The target is a GNAT family N-acetyltransferase from Lactobacillales.

Target sequence: MKTVWTNDINSEPYRDALKVRKEVFVDEQGIDIDEEIDKYEADCLHMVGYNSDNEPVYTARLLALTPNAAKLQRVAIAQKYRGQGLGRELMAVVEAKALEEHFSQIILGAQEHVTSFYEALGYENMDTPKYMDAGIMHVDMEKSIGHVNE

Starting binder: RLELIELPENPTPGQAEEAVEQLMELARAGRYTPEVMRRARERYPGFSKEQWGRVAELAFEYSFFR

Backbone model:
């Protein structure tokens, strides 16, 4: 899997990341395109993963909340490529990039039924209220990263 | 038909793994929802963290969050 990061919303990798997001969030989930593309697009680091045929397979974005904390958002694997264990690879790519960018913390909103996946990767529930999004209960989770002397 | 398997009160390791595999099949079918997870937690209180982790890992690939 080849992964590309970009902060340039005029770039081809950004358009490829949007292709995966449109397929998953707009076409499958029914979210309005004008809601899916939000005011933070230019402020994020966007990732897209390509298979050996150069097809976009998965995406995520990182939004800096503080100089030290990033929020992971817009995580999606195109339907055709699911069930292959790519979720762990995607998270490893994200964590490596967050470390490279000098973040010490990743925050994400986990759907309630998959929190055990994130727990196995070292994430913990935050002490914040659970919330409903798109009909699914979510809980915020976080992981501390970048401990050089661990 | 992908339904939750009934287990005896003290299942063998093999019986427990059969139920894990059924939940993983539900995940592959995109049907391991929060409601199904809640029902499975009630039905299978004896599952280990590793068993729940395998189900959730597969379900993650069929989940998407904004």
């Amino acid at each position: 899997m080849k992964t590309v990061w970009t902060n340039d919303i005029n770039s081809e990798p950004y358009r490829d990341a949007l292709k995966v997001r449109k397929e998953v969030f707009v076409d499958e989930q029914g979210i309005d395109i004008d809601e899916e593309i939000d005011k933070y697009e230019a402020d994020c680091l966007h990732m897209v993963g390509y298979n050996s045929d150069n097809e976009p397979v998965y995406t995520a974005r990182l939004l800096a909340l503080t100089p030290n904390a990033a929020k992971l958002q817009r995580v999606a694997i195109a339907q055709k490529y699911r069930g292959q264990g790519l979720g762990r690879e995607l998270m490893a790519v994200v964590e490596a990039k967050a470390l490279e960018e000098h973040f010490s913390q990743i925050i994400l909103g986990a759907q309630e039924h998959v929190t055990s996946f994130y727990e196995a990767l070292g994430y913990e529930n935050m002490d914040t209220p659970k919330y409903m999004d798109a009909g699914i209960m979510h809980v915020d989770m976080e992981k501390s990263i970048g401990h050089v002397n661990e | 038909r992908l339904e939750l398997i009934e287990l005896p009160e003290n299942p063998t390791p093999g019986q427990a793994e059969e139920a894990v595999e059924q939940l993983m099949e539900l995940a592959r079918a995109g049907r391991y929802t929060p409601e199904v997870m809640r029902r499975a937690r009630e039905r299978y209180p004896g599952f280990s963290k590793e068993q729940w982790g395998r189900v959730a890992e597969l379900a993650f690939e069929y989940s998407f969050f904004r």

Every structure and every effect on binding described here comes from computation, not from an experiment.

Q: Does the T33E+F60I variant bind the target less or more avidly than the starting binder?

A: Far less avidly, by prediction. Binder F60 nestles against target V75, G87, F117 and Y118, while binder T33 only grazes target H113. The variant cannot be placed reliably. Isoleucine may fill this hydrophobic pocket poorly, though T33E could also contribute.

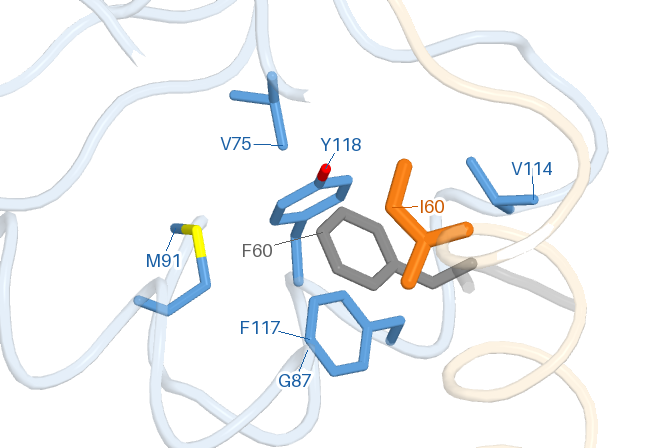
F60I beside target V75, F117 and Y118, with the old side chain gray, the new one orange and target residues blue. In every panel, a dashed line is a polar contact in that particular model; the text counts only contacts that most of the models share.

Q: Would you categorise T33Y+F65Y as affinity-enhancing, affinity-reducing or affinity-neutral?

A: Strongly affinity-reducing in the model, with no dependable bound structure. Binder F65 lies against target L72, V75, L108 and Y118. A hydroxyl at the tip of that rigid ring may be hard to accommodate, but the added bulk at binder position 33 is also a suspect.

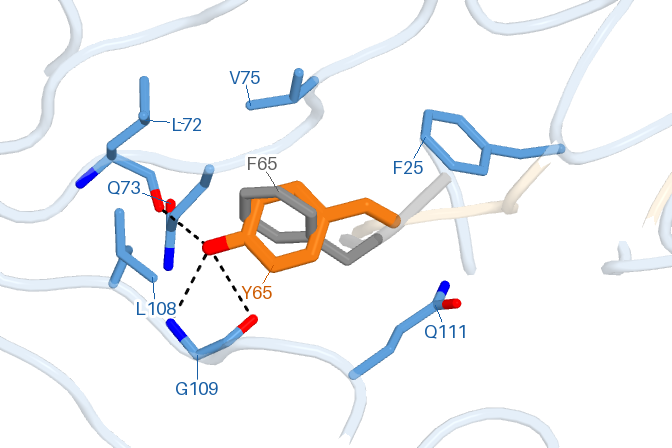
F65Y among target L72, V75 and L108.

Q: Does E61Q+S63T gain or lose affinity compared with the starting binder?

A: It loses predicted affinity, and its placement is uncertain. Binder E61 hydrogen-bonds to the target backbone from G83 through G87, and binder S63 to target Q111 and H113. Glycine-rich loops often cradle anions, so neutral glutamine may be a poorer fit; threonine's extra methyl could also crowd its neighbours.

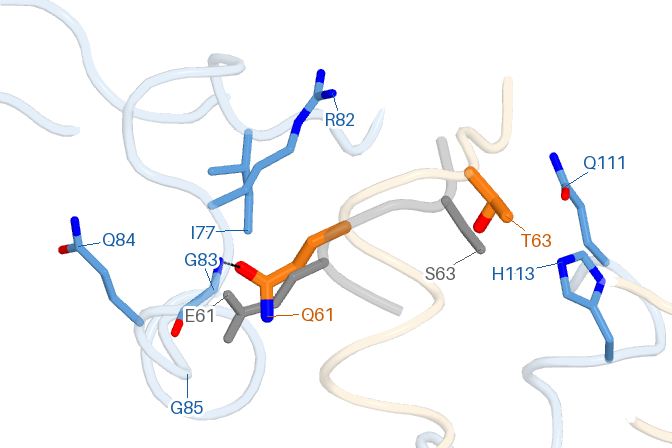
E61Q+S63T with target G83, Q84, G85, Q111 and H113.

Q: Suppose someone swaps in A56K+Y62H. Is that an upgrade for binding?

A: No, a large predicted downgrade, so the starting binder remains the current lead. Binder A56 sits against target V114, S116 and F117, and binder Y62 against target R82. Lysine may be too long for alanine's niche, but the variant's contacts are unresolved and either change could be responsible.

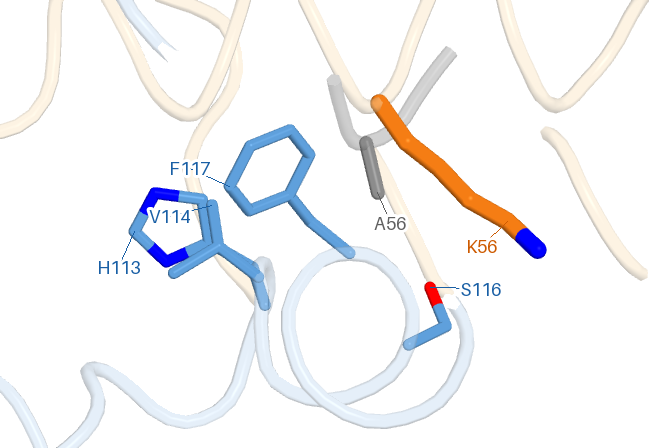
A56K next to target V114, S116 and F117.

Q: Can you tell whether R41I+A59Y binds less or more avidly than the current lead?

A: Much less avidly, according to the model, which finds no convincing fit. Isoleucine cannot reproduce the side-chain hydrogen bond from binder R41 to target S116. Binder A59 just brushes target V114, and a tyrosine there may lack room.

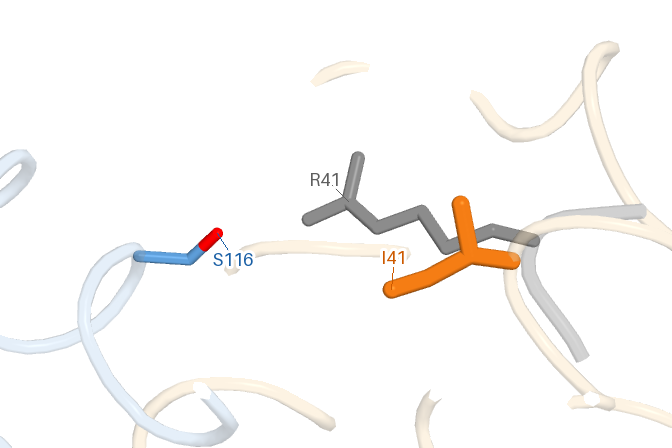
R41I near target S116, with the variant overlaid on the earlier design's pose.

Q: Is A56G affinity-enhancing, affinity-reducing or affinity-neutral?

A: Affinity-enhancing, as computed, and it joins the current lead. Without the methyl, binder position 56 only skims target V114, S116 and F117. Binder R38 gains a salt bridge to target E112, and new hydrogen bonds join the binder's W52 backbone to target S116 and binder E57 to the target's R88 backbone. Binder R41 loses its bond to target S116, and binder F65 gives up target L72 and its backbone pairing with target R74. Glycine perhaps lets the helix settle more favorably.

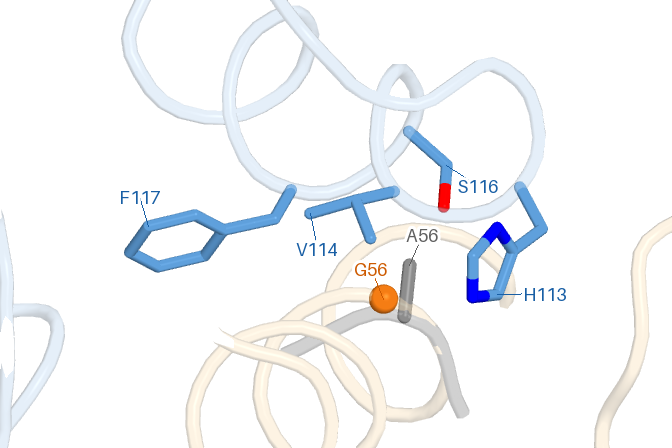
A56G next to target V114, S116 and F117.

Q: Does F60L gain or lose affinity relative to the current lead?

A: It loses affinity in the prediction. Leucine still reaches target V114 and F117, but no longer V75, G87 or Y118. Binder E61 also loses its hydrogen bond to target G85. New contacts from binder E61 and R66 to target R82 and E35, respectively, apparently cannot offset an underfilled pocket.

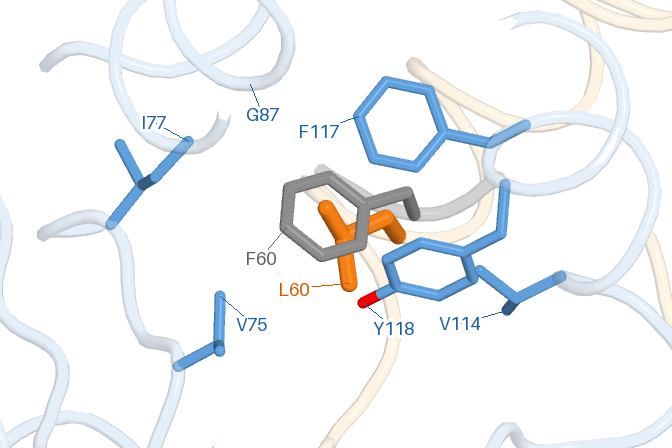
F60L among target V75, G87, V114, F117 and Y118.

Q: Would swapping in W52Q+R66Q be an upgrade for binding?

A: No, a steep computed downgrade, with no trustworthy placement. Binder R66 forms a salt bridge with target E36 and rests on target F25, I31 and R74. Glutamine is shorter and uncharged, which may be costly. Binder W52 bonds to target S116 through its backbone, but losing its ring could matter too.

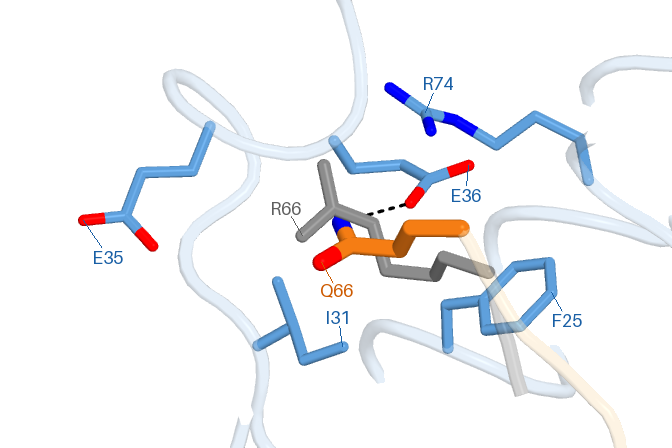
R66Q with target F25, I31, E36 and R74.

Q: Does R38Y+G53A bind less or more avidly than the current lead?

A: More avidly, the model says, and both changes are kept. Binder position 38 trades its salt bridge with target E112 for a hydrogen bond and packing against the same residue. Binder position 53 stays in faint contact with target S116, F117 and A120, though alanine may steady its helix. This step cannot apportion the credit.

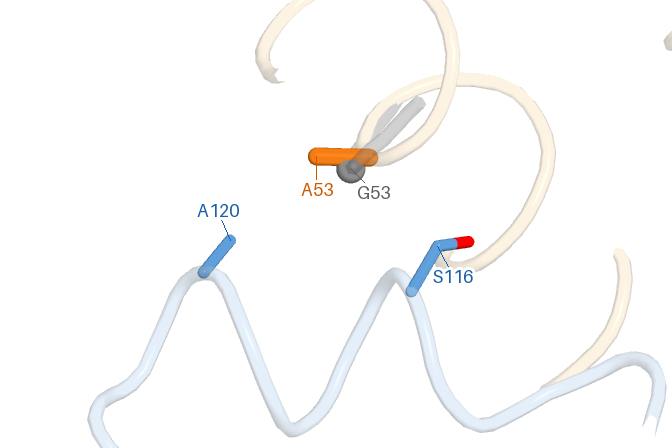
G53A beside target S116 and A120.

Q: How would you class M24R+A29Q: affinity-enhancing, affinity-reducing or affinity-neutral?

A: Affinity-enhancing by prediction, so both carry forward. These positions lie in the binder's first helix and make no consistent contact with the target before or after. The contacts do not explain the gain.

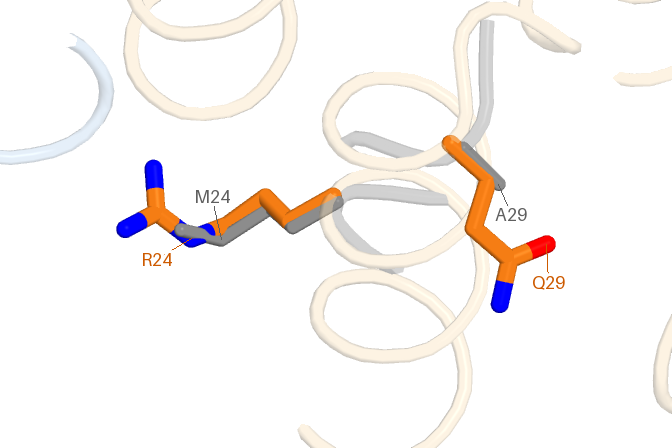
M24R+A29Q, with no target residue near enough to draw.

Q: Does L58E+F65Q gain or lose affinity for the target?

A: It gains modelled affinity and becomes the current lead. Binder Q65 gives up the ring's packing against target Q111 and Y118 but keeps hold of target V75, hydrogen-bonds to the target's Q111 backbone and restores backbone pairing with target R74. Binder E61 and R66 lose packing against target G87 and R74, respectively. Satisfying polar backbone groups may outweigh these losses, although L58E, still only grazing target G83, could contribute.

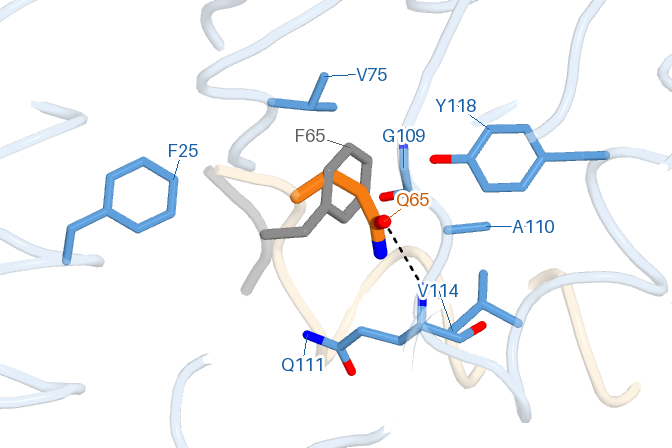
F65Q among target V75, Q111 and Y118.

Q: Suppose F64M goes in. Is binding upgraded?

A: No, the prediction is more of a wash, and the current lead keeps F64. Methionine lies against the same target residues, V24, F25 and Q29, and its backbone still bonds to target Q111. A flexible hydrophobic chain seems able to stand in for the ring.

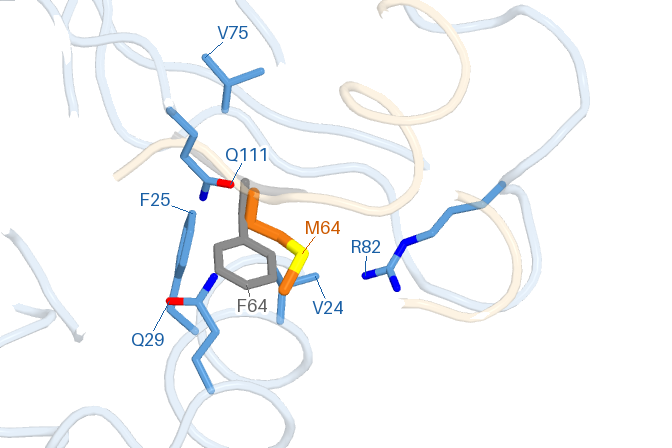
F64M with target V24, F25, Q29 and Q111.

Q: May I ask whether P34A+A53G binds less or more avidly than the current lead?

A: Less avidly, as modelled. Binder P34 covers target E112, H113 and I136, whereas alanine retains only E112. Binder Y32 loses its backbone bond to target H113, and binder F60 its contact with target M91. Thinner packing is a plausible cause, as is a helix loosened by glycine.

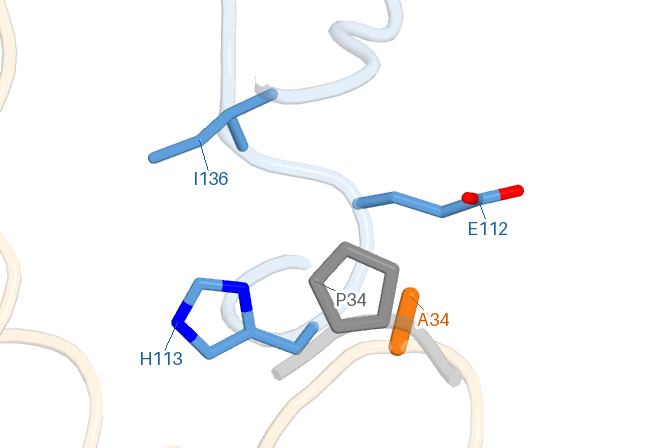
P34A beside target E112, H113 and I136.

Q: Which describes Y32K+S63P: affinity-enhancing, affinity-reducing or affinity-neutral?

A: Sharply affinity-reducing in the calculation, which yields no reliable complex. Binder Y32 and S63 both engage target H113, and S63 also bonds to target Q111. Proline removes the serine hydroxyl and constrains the loop, while lysine removes an aromatic surface; either may disrupt this patch.

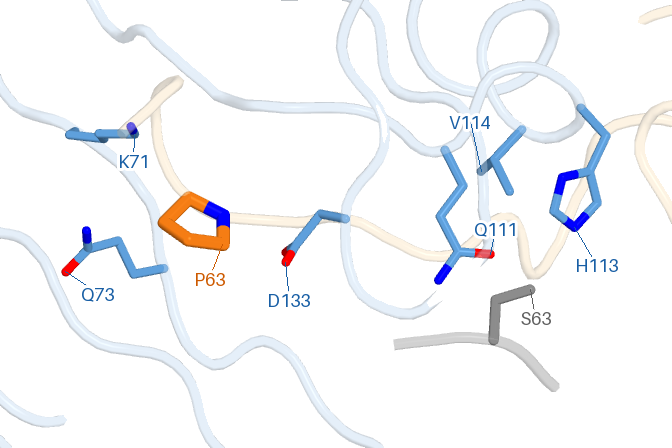
S63P near target Q111 and H113, with the variant overlaid on the earlier design's pose.

Q: Does A53S+Q65V gain or lose affinity against the current lead?

A: It is expected to lose affinity. Binder Q65 hydrogen-bonds to the backbone of target R74, V75 and Q111, while valine makes only glancing contacts, perhaps because it is short, branched and nonpolar. Binder position 53 keeps the same light contacts, though serine may be less kind to its helix.

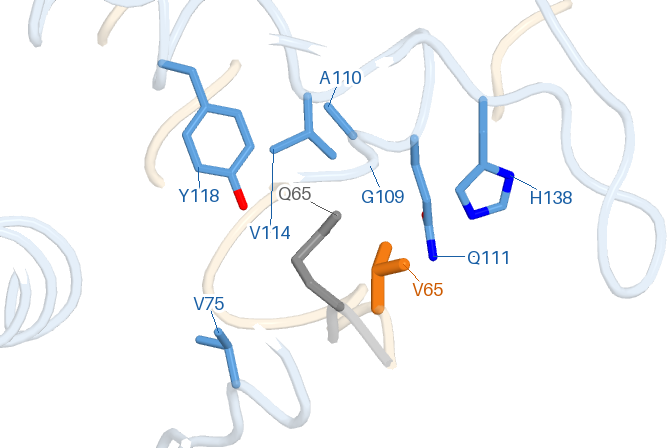
Q65V among target V75, G109 and Q111.

Q: If someone introduces A59I+F60M, is that an upgrade?

A: No, a major predicted downgrade. Binder I59 now presses against target H113 and V114, but binder M60 misses target V75, M91 and Y118, which the ring reaches. Binder Y32 and S63 also lose their hydrogen bonds to target H113. Added bulk at the rim may disturb that histidine while the pocket goes underfilled.

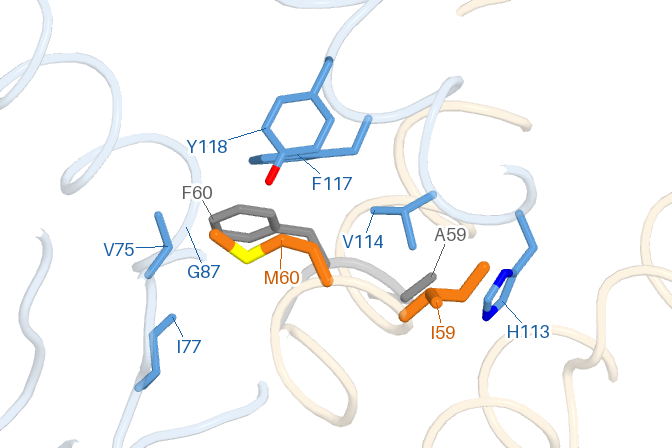
A59I+F60M with target V75, H113, V114, F117 and Y118.

The best design carries M24R+A29Q+R38Y+G53A+A56G+L58E+F65Q and is predicted to bind far better than the starting binder.

Final binder: RLELIELPENPTPGQAEEAVEQLRELARQGRYTPEVMYRARERYPGFSKEQWARVGEEAFEYSFQR

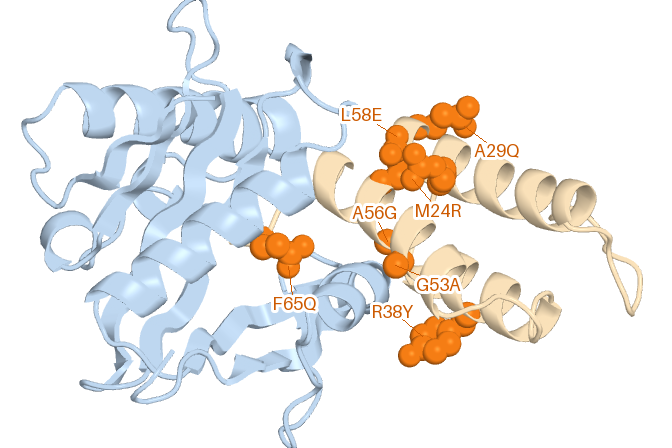
The final complex, with the target pale blue, the binder pale orange and side chains that differ from the start as orange spheres.

The predictions favor an interface built on the binder's third helix and the tail after it. Binder position 60 does best with phenylalanine, reaching target V75, M91, F117 and Y118. Binder E61 offers a carboxylate to the target's glycine-rich loop, binder S63 a small hydroxyl to target Q111 and H113, and binder R66 a positive charge to target E36. Binder position 64 accepts phenylalanine or methionine, and position 65 suits a glutamine that can bond to the target backbone.

Along the target helix from E112 to F117, the predictions favor glycine at binder position 56, with binder Y32, P34, M37 and Y38 packing around target E112 and H113. They disfavor smaller aliphatic side chains at binder position 60, bulk at 56 or 59, loss of charge at 61 or 66, threonine or proline at 63, and tyrosine or valine at 65. Only A56G, F60L and F64M are tested alone, so the other preferences are inferences from paired changes and modelled contacts.